# Nanobody mutations against an Akkermansia RHS repeat protein

The target was an RHS repeat-associated core domain-containing protein from Akkermansia.

Target sequence: MKTSTGIWTVTYNAENRPVKFESEDGGTTVECAYDSMGRRFEKKVTVGGTTGFHARYLYRDYLQVAECDLTGETPALVCSYLWDPSEPEATRVLAMTRWEANGTQVKEHLYCMHDAMKNVTSLFGEARGRRALYEYRPYGGLVTSEGNMAQENKFRFSSEYMDDELGLIYYNYRHLNPHDGRWISRDPIMEQGGWNLFAFVKIMV

Starting nanobody, numbered sequentially along the chain: QVQLQESGGGLVQPGGSLRLSCAASGSNFPILTMGWYRQPPGKQREWVATINILGRTDYADSVKGRFAISRDNAKNTVYLQMNDLKPEDTAVYYCNARRYYKESWGQGTQVTVSS

All structures and effects on binding here were computed, not measured.

## The CDR2 and CDR3 side chains

Under I53V+T57H+Y101W, interaction with the target was predicted to be disfavoured. This candidate trimmed one CDR2 side chain, enlarged another and put a bigger aromatic ring in CDR3. Neither it nor the starting nanobody could be placed reliably on the target, so contacts could not explain the result.

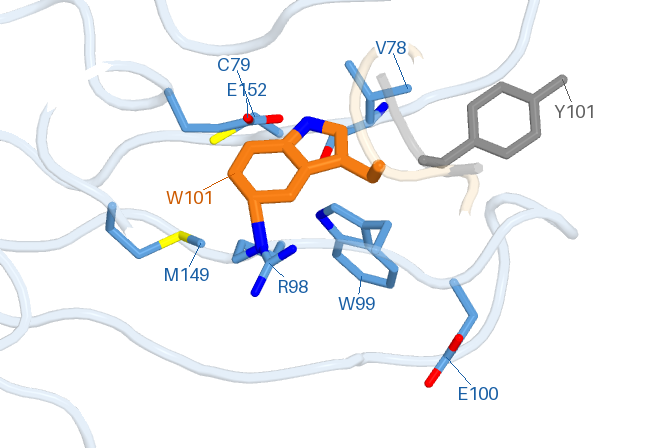
Y101W near target V78, C79, R98 and E152, with the old side chain gray, the new one orange and target residues blue. Here and below, any dashes link polar atoms that lie close in one sampled model; the discussion ignores those that don't recur across predictions.

Due to T50I+D58Q, the modelled interaction was undermined. The mutations removed a hydroxyl and a negative charge from CDR2, but there was again no trustworthy binding mode to interpret. The starting sequence remained the best design so far.

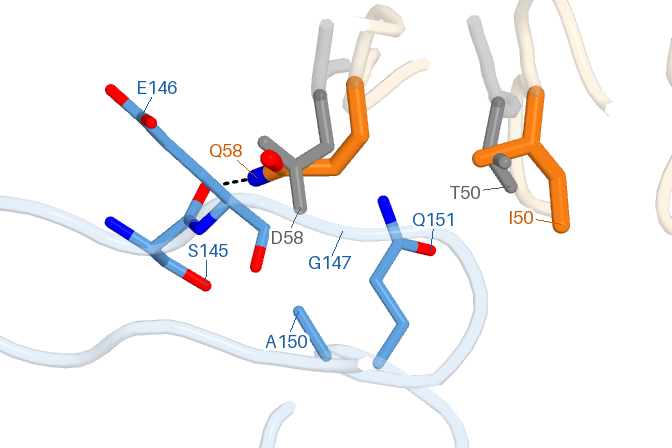
T50I+D58Q beside target S145, E146, G147 and Q151.

T57H+D58R+E103Y was predicted to underperform the starting design. It reversed a charge in CDR2 and replaced a CDR3 acid with an aromatic residue. Its position on the target stayed uncertain, and it was dropped.

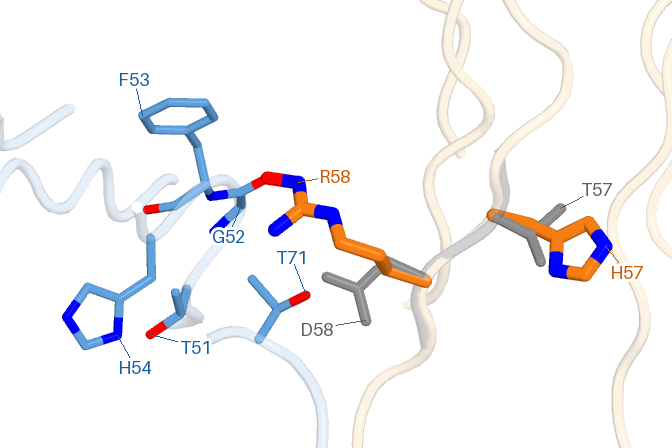
T57H+D58R near target T51, G52, F53 and T71, with the old binder laid onto the new pose.

For I31Q+T33S+L54R+R56G, predicted binding was about flat. CDR1 became more polar, and an arginine effectively moved along CDR2. No dependable pose emerged, and the starting sequence stayed in place.

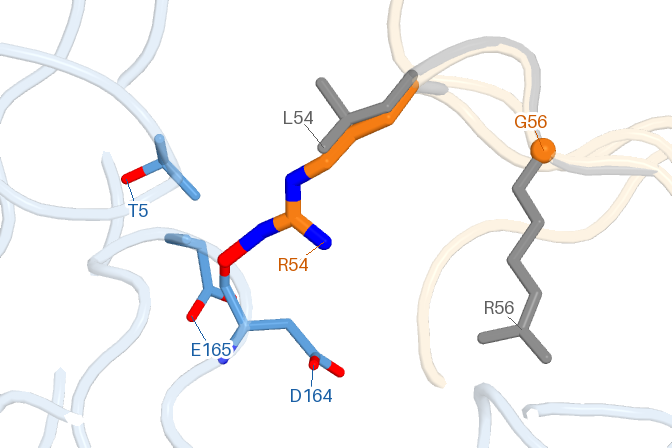
L54R+R56G near target T5, D164 and E165, with the old binder superimposed on the new pose.

With I53M+Y101W, predicted binding improved, and the complex became well enough defined to read. Binder M53 in CDR2 lay against target V45 and V47, a hydrophobic strand surface suited to a flexible, nonpolar side chain. Binder W101 in CDR3 rested on target V78, C79, R98 and E152.

The same tryptophan had appeared in the first candidate, so it did not guarantee a gain, and neither mutation was tested alone. Both were carried forward.

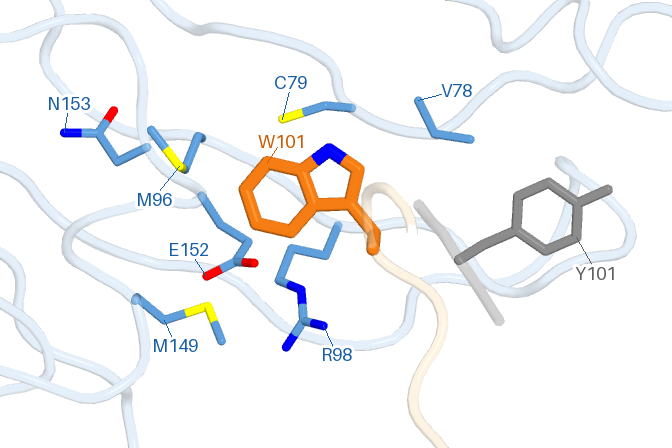
Y101W among target V78, C79, R98 and E152.

## The strand surface and the Q151 loop

Under P30K+I31V+W101M, the modelled interaction was favoured, making this the best design so far. In CDR1, P30 had made no lasting contact, whereas K30 leaned on target G48 and hydrogen-bonded to its backbone. Binder V31 kept the isoleucine's contacts with target T50 and G52.

Binder M101 still reached target V78 and R98 but gave up C79 and E152, while binder Y37 and R98 lost hold of target N148. The new CDR1 anchor may have outweighed those losses.

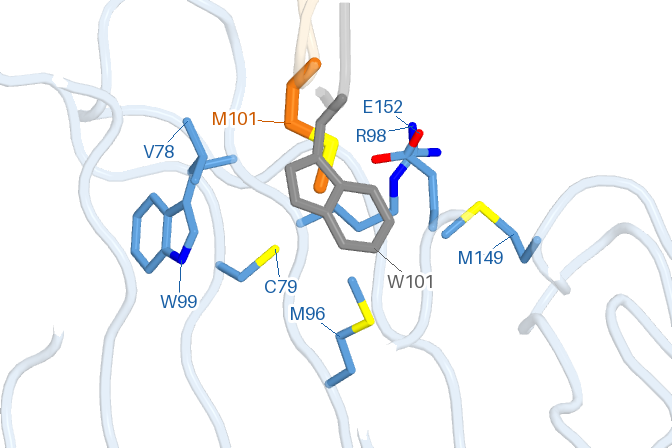
W101M among target V78, C79, R98 and E152.

R56S+D58A+R99I undermined the predicted interaction and was dropped. Binder R56 had formed a salt bridge with target D164, hydrogen-bonded to S145 and rested on Q151; serine only grazed Q151. Alanine lost binder D58's hydrogen bond to target Q151, and isoleucine lost binder R99's bond to the target T51 backbone.

Other contacts went too, including binder N52's hydrogen bond to target Q151. Stripping out polar interactions without replacing them was the likely cost.

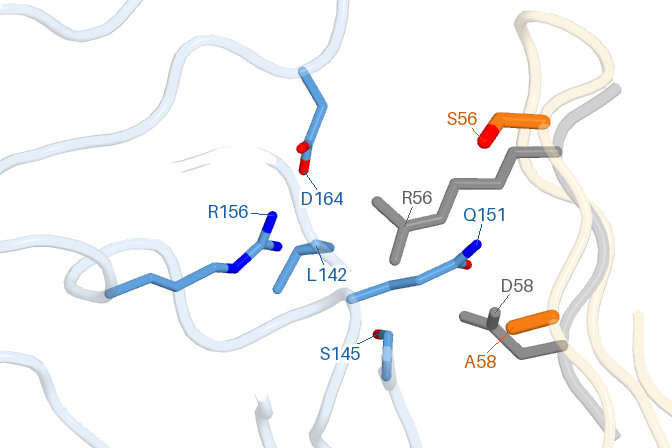
R56S+D58A beside target S145, Q151, R156 and D164.

M53I+L54V was predicted to perform much like the best design so far. Binder I53 touched only target V47, where methionine had also reached V45 and G52, and binder V54 kept leucine's contact with target E165.

Elsewhere, binder Y37, W47 and D58 gained contacts with target N148, E146 and S145 respectively, while binder N52 and E103 lost polar interactions. These changes may have cancelled out. The binder kept M53 and L54.

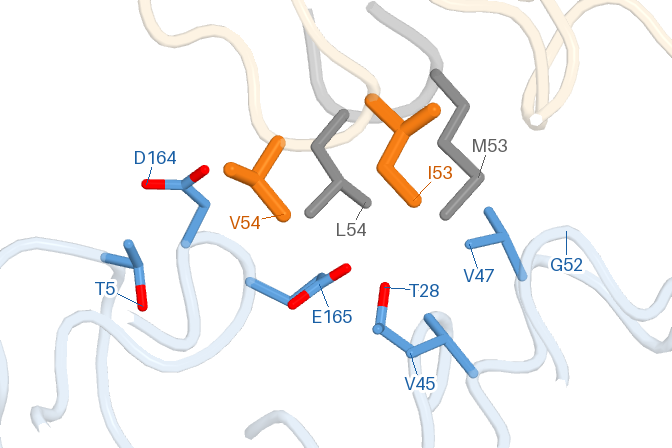
M53I+L54V near target V45, V47, G52 and E165.

For N28I+R56I+D58N+Y100G, predicted binding was sharply up, and all four mutations were carried forward. Binder I28 stayed against target T50 without asparagine's hydrogen bond. Binder I56 gave up arginine's interactions with target S145 and D164, but escaped the nearby positive charge of target R156 and bonded to Q151 through its own backbone. Binder N58 hydrogen-bonded to the target S145 backbone, where aspartate had bonded to Q151.

Binder Y100 had lain against target F53, E67, D69 and V78 and hydrogen-bonded to E67; glycine merely brushed D69 and T71. Meanwhile, CDR1 gained ground, with binder K30 reaching target V47 and binder V31 reaching target V47 and T51, although binder M53 lost V47. Removing a bulky ring and a charge repulsion may have let the loops settle better, but the contacts did not fully explain so large a gain.

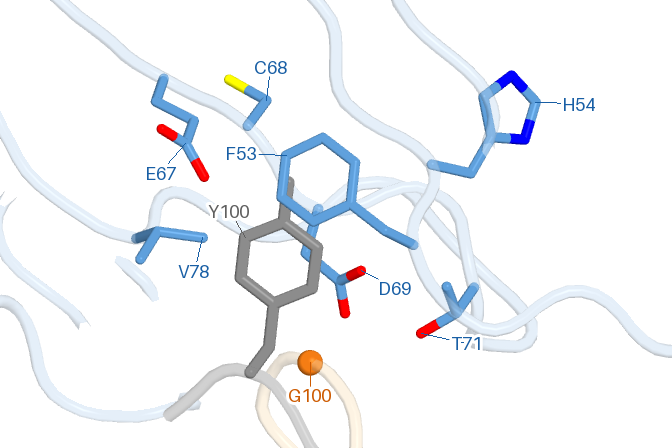
Y100G beside target F53, E67, D69, T71 and V78.

With M53L+I56V, predicted binding worsened greatly, conservative as the mutations looked. Binder L53 touched target V47 in place of methionine's V45 and G52. Binder V56 hardly met target Q151, and the backbone hydrogen bond was gone.

A similar loss of reach at binder position 53 had been tolerated in M53I+L54V, which cast some suspicion on position 56, though the backgrounds differed. Neither mutation was kept.

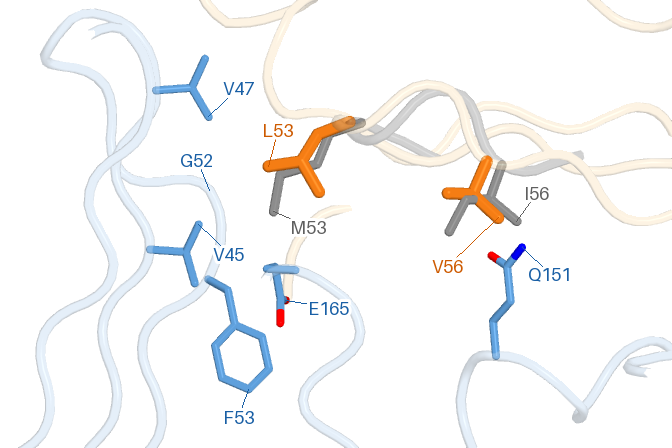
M53L+I56V near target V45, V47, G52 and Q151.

Under I56T+R98L, the computed interaction was disfavoured, and the pair was set aside. Like valine, threonine at binder position 56 lost the backbone hydrogen bond to target Q151. In CDR3, leucine could not replace binder R98's salt bridge with target E152 and found no stable partner. Either loss could have accounted for the decline.

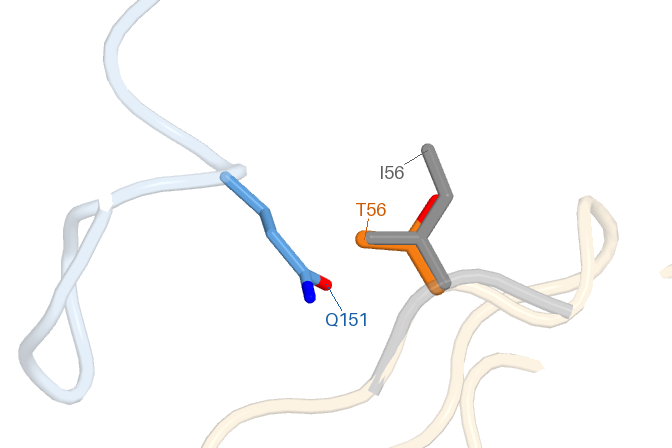
I56T beside target Q151.

## Around target T51, Q151 and E165

Due to V31L+R99L, the predicted interaction was badly undermined, and the pose shifted. Binder V31 had nestled against target V47, T50, T51 and G52, whereas the longer leucine lay on V45 and V47. Binder L99 touched target G52 and F53 but lacked arginine's hydrogen bond to the T51 backbone.

Binder S27 gained hydrogen bonds to target V47 and T50, but binder K30 lost its bond to target G48, and binder M53 left target V45 and G52. The shift appeared to cost more than it returned, and the candidate was dropped.

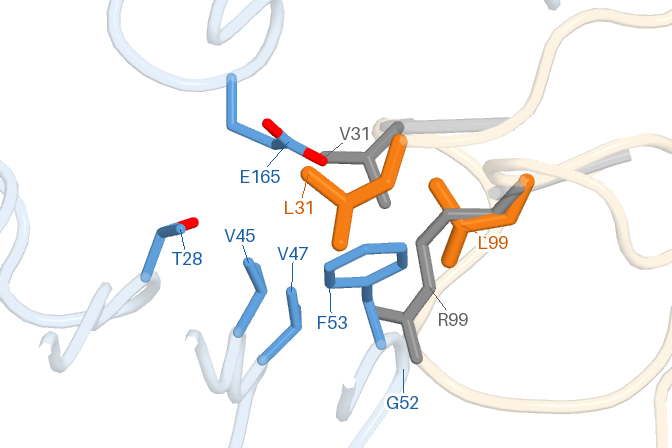
V31L+R99L near target V45, V47, G52 and F53, with the old binder laid onto the new pose.

I56F+T57S was predicted to roughly match the best design so far and was not adopted. Binder F56 preserved the backbone hydrogen bond to target Q151, and binder S57 skimmed that residue just as threonine had. Since the bond came from the main chain, side-chain identity may have mattered indirectly: isoleucine and phenylalanine supported it, while designs with the smaller valine or threonine lacked it.

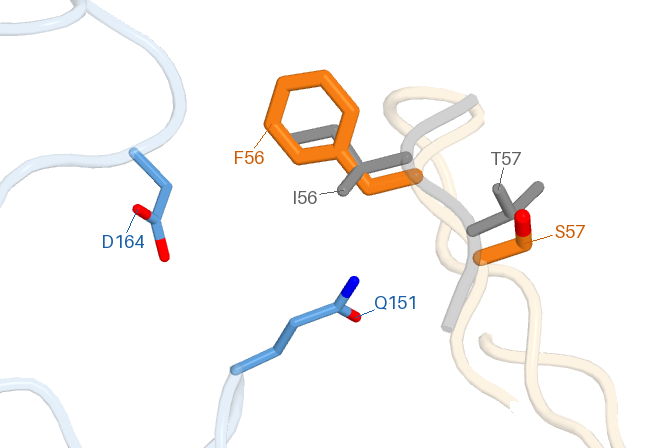
I56F+T57S near target Q151 and D164.

For S27E+K30F+L54H+R98F, predicted binding was steeply down, and the nanobody could no longer be placed reliably. Binder S27 had only grazed target T50, but the other residues had clearer roles: K30 bonded to target G48, L54 rested on target D164 and E165, and R98 paired with target E152. Replacing them together plausibly removed too much support, though there were no dependable new contacts to inspect. The candidate was discarded.

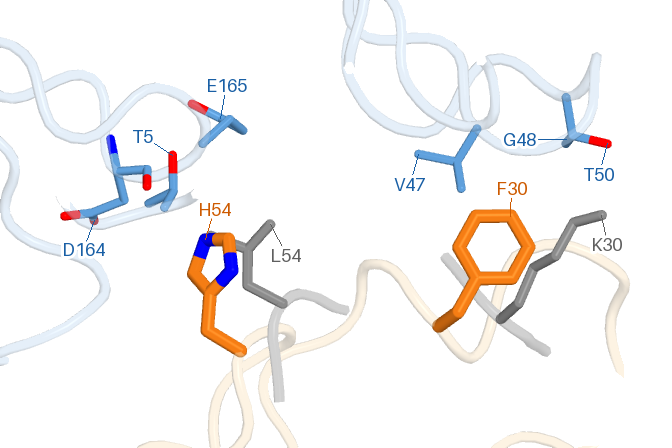
K30F+L54H near target V47, G48, D164 and E165.

With L54F+R99L, predicted binding worsened, so neither was kept. Binder F54 retained target E165 and reached T28 and V47 but left D164, while binder K30 lost its contact with target V47. Binder L99 preserved arginine's packing against target G52 and T71, yet lost the hydrogen bond to the T51 backbone. This suggested that packing alone was insufficient there, although the phenylalanine could also have contributed.

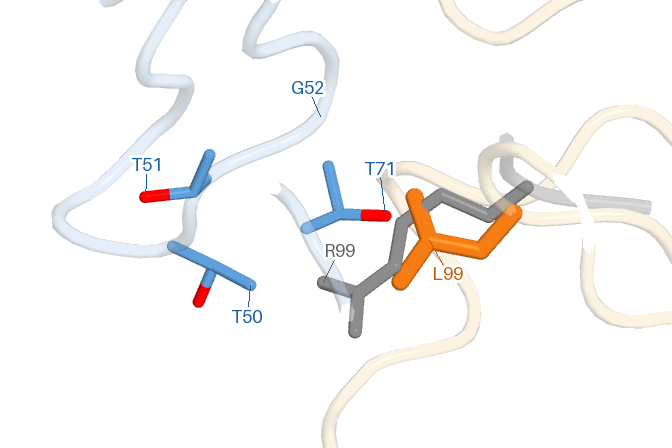
R99L beside target T50, T51, G52 and T71.

Under V31T+T57N, the modelled interaction was disfavoured. Binder T31 stayed against target T50, T51 and G52 but lost V47, and binder R99 lost target T71. Binder position 57 remained marginal, just brushing target Q151. Threonine has nearly valine's shape with a hydroxyl replacing a methyl, which probably suited the nonpolar target V47 less well. The pair was not kept.

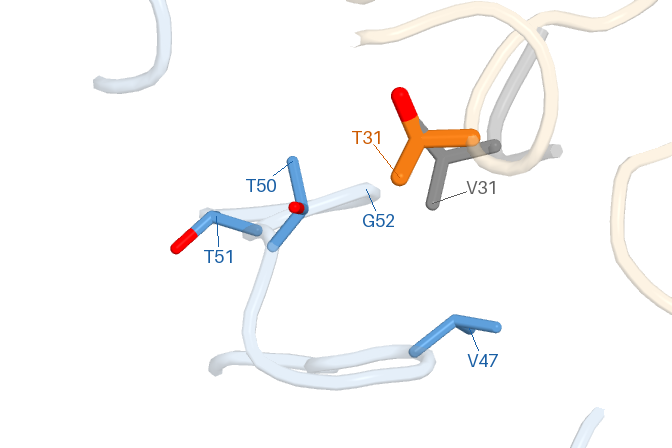
V31T beside target V47, T50, T51 and G52.

## The whole interface

The best design overall was N28I+P30K+I31V+I53M+R56I+D58N+Y100G+Y101M relative to the start. It was predicted to bind far better than the starting nanobody, with a confidently modelled interface.

Final sequence: QVQLQESGGGLVQPGGSLRLSCAASGSIFKVLTMGWYRQPPGKQREWVATINMLGITNYADSVKGRFAISRDNAKNTVYLQMNDLKPEDTAVYYCNARRGMKESWGQGTQVTVSS

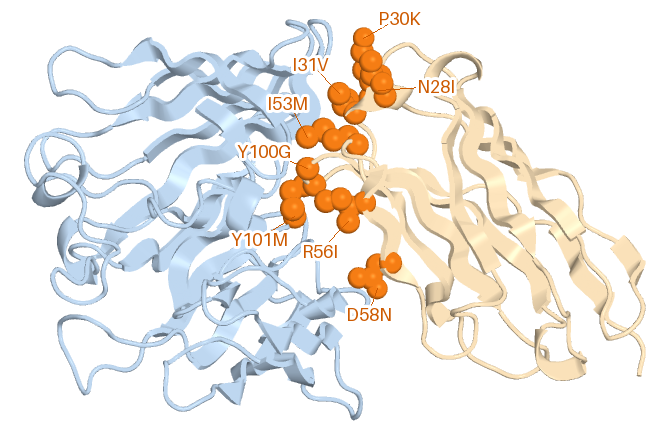
The final complex, with the target pale blue, the binder pale orange and side chains that differ from the start as orange spheres.

Because mutations always came in groups, the preferences at single positions were inferences. In CDR1, the predictions favoured nonpolar I28 against target T50, K30 as a hydrogen-bond donor to the target G48 backbone, and a compact, hydrophobic V31 against target V47 and T50 to G52.

In CDR2, they favoured flexible M53 against target V45 and G52, with binder L54 resting on target D164 and E165. Binder N52 and the backbone of a sizeable hydrophobic residue at 56 held target Q151, while neutral, polar N58 bonded to target S145. The framework contributed too, with W47 on target G147 and N148 and K64 paired with target E146, although binder D61 put a like charge near that glutamate.

In CDR3, they favoured arginines at 98 and 99, for the salt bridge to target E152 and the hydrogen bond to the target T51 backbone. Binder position 100 needed no side chain, and M101 lay against target D69, A76, V78 and A101 while bonding to D69 through its backbone.

The changes to avoid, going by these predictions, were a longer or polar replacement for binder V31, a small side chain at 56, and hydrophobic replacements for binder K30, R98 or R99.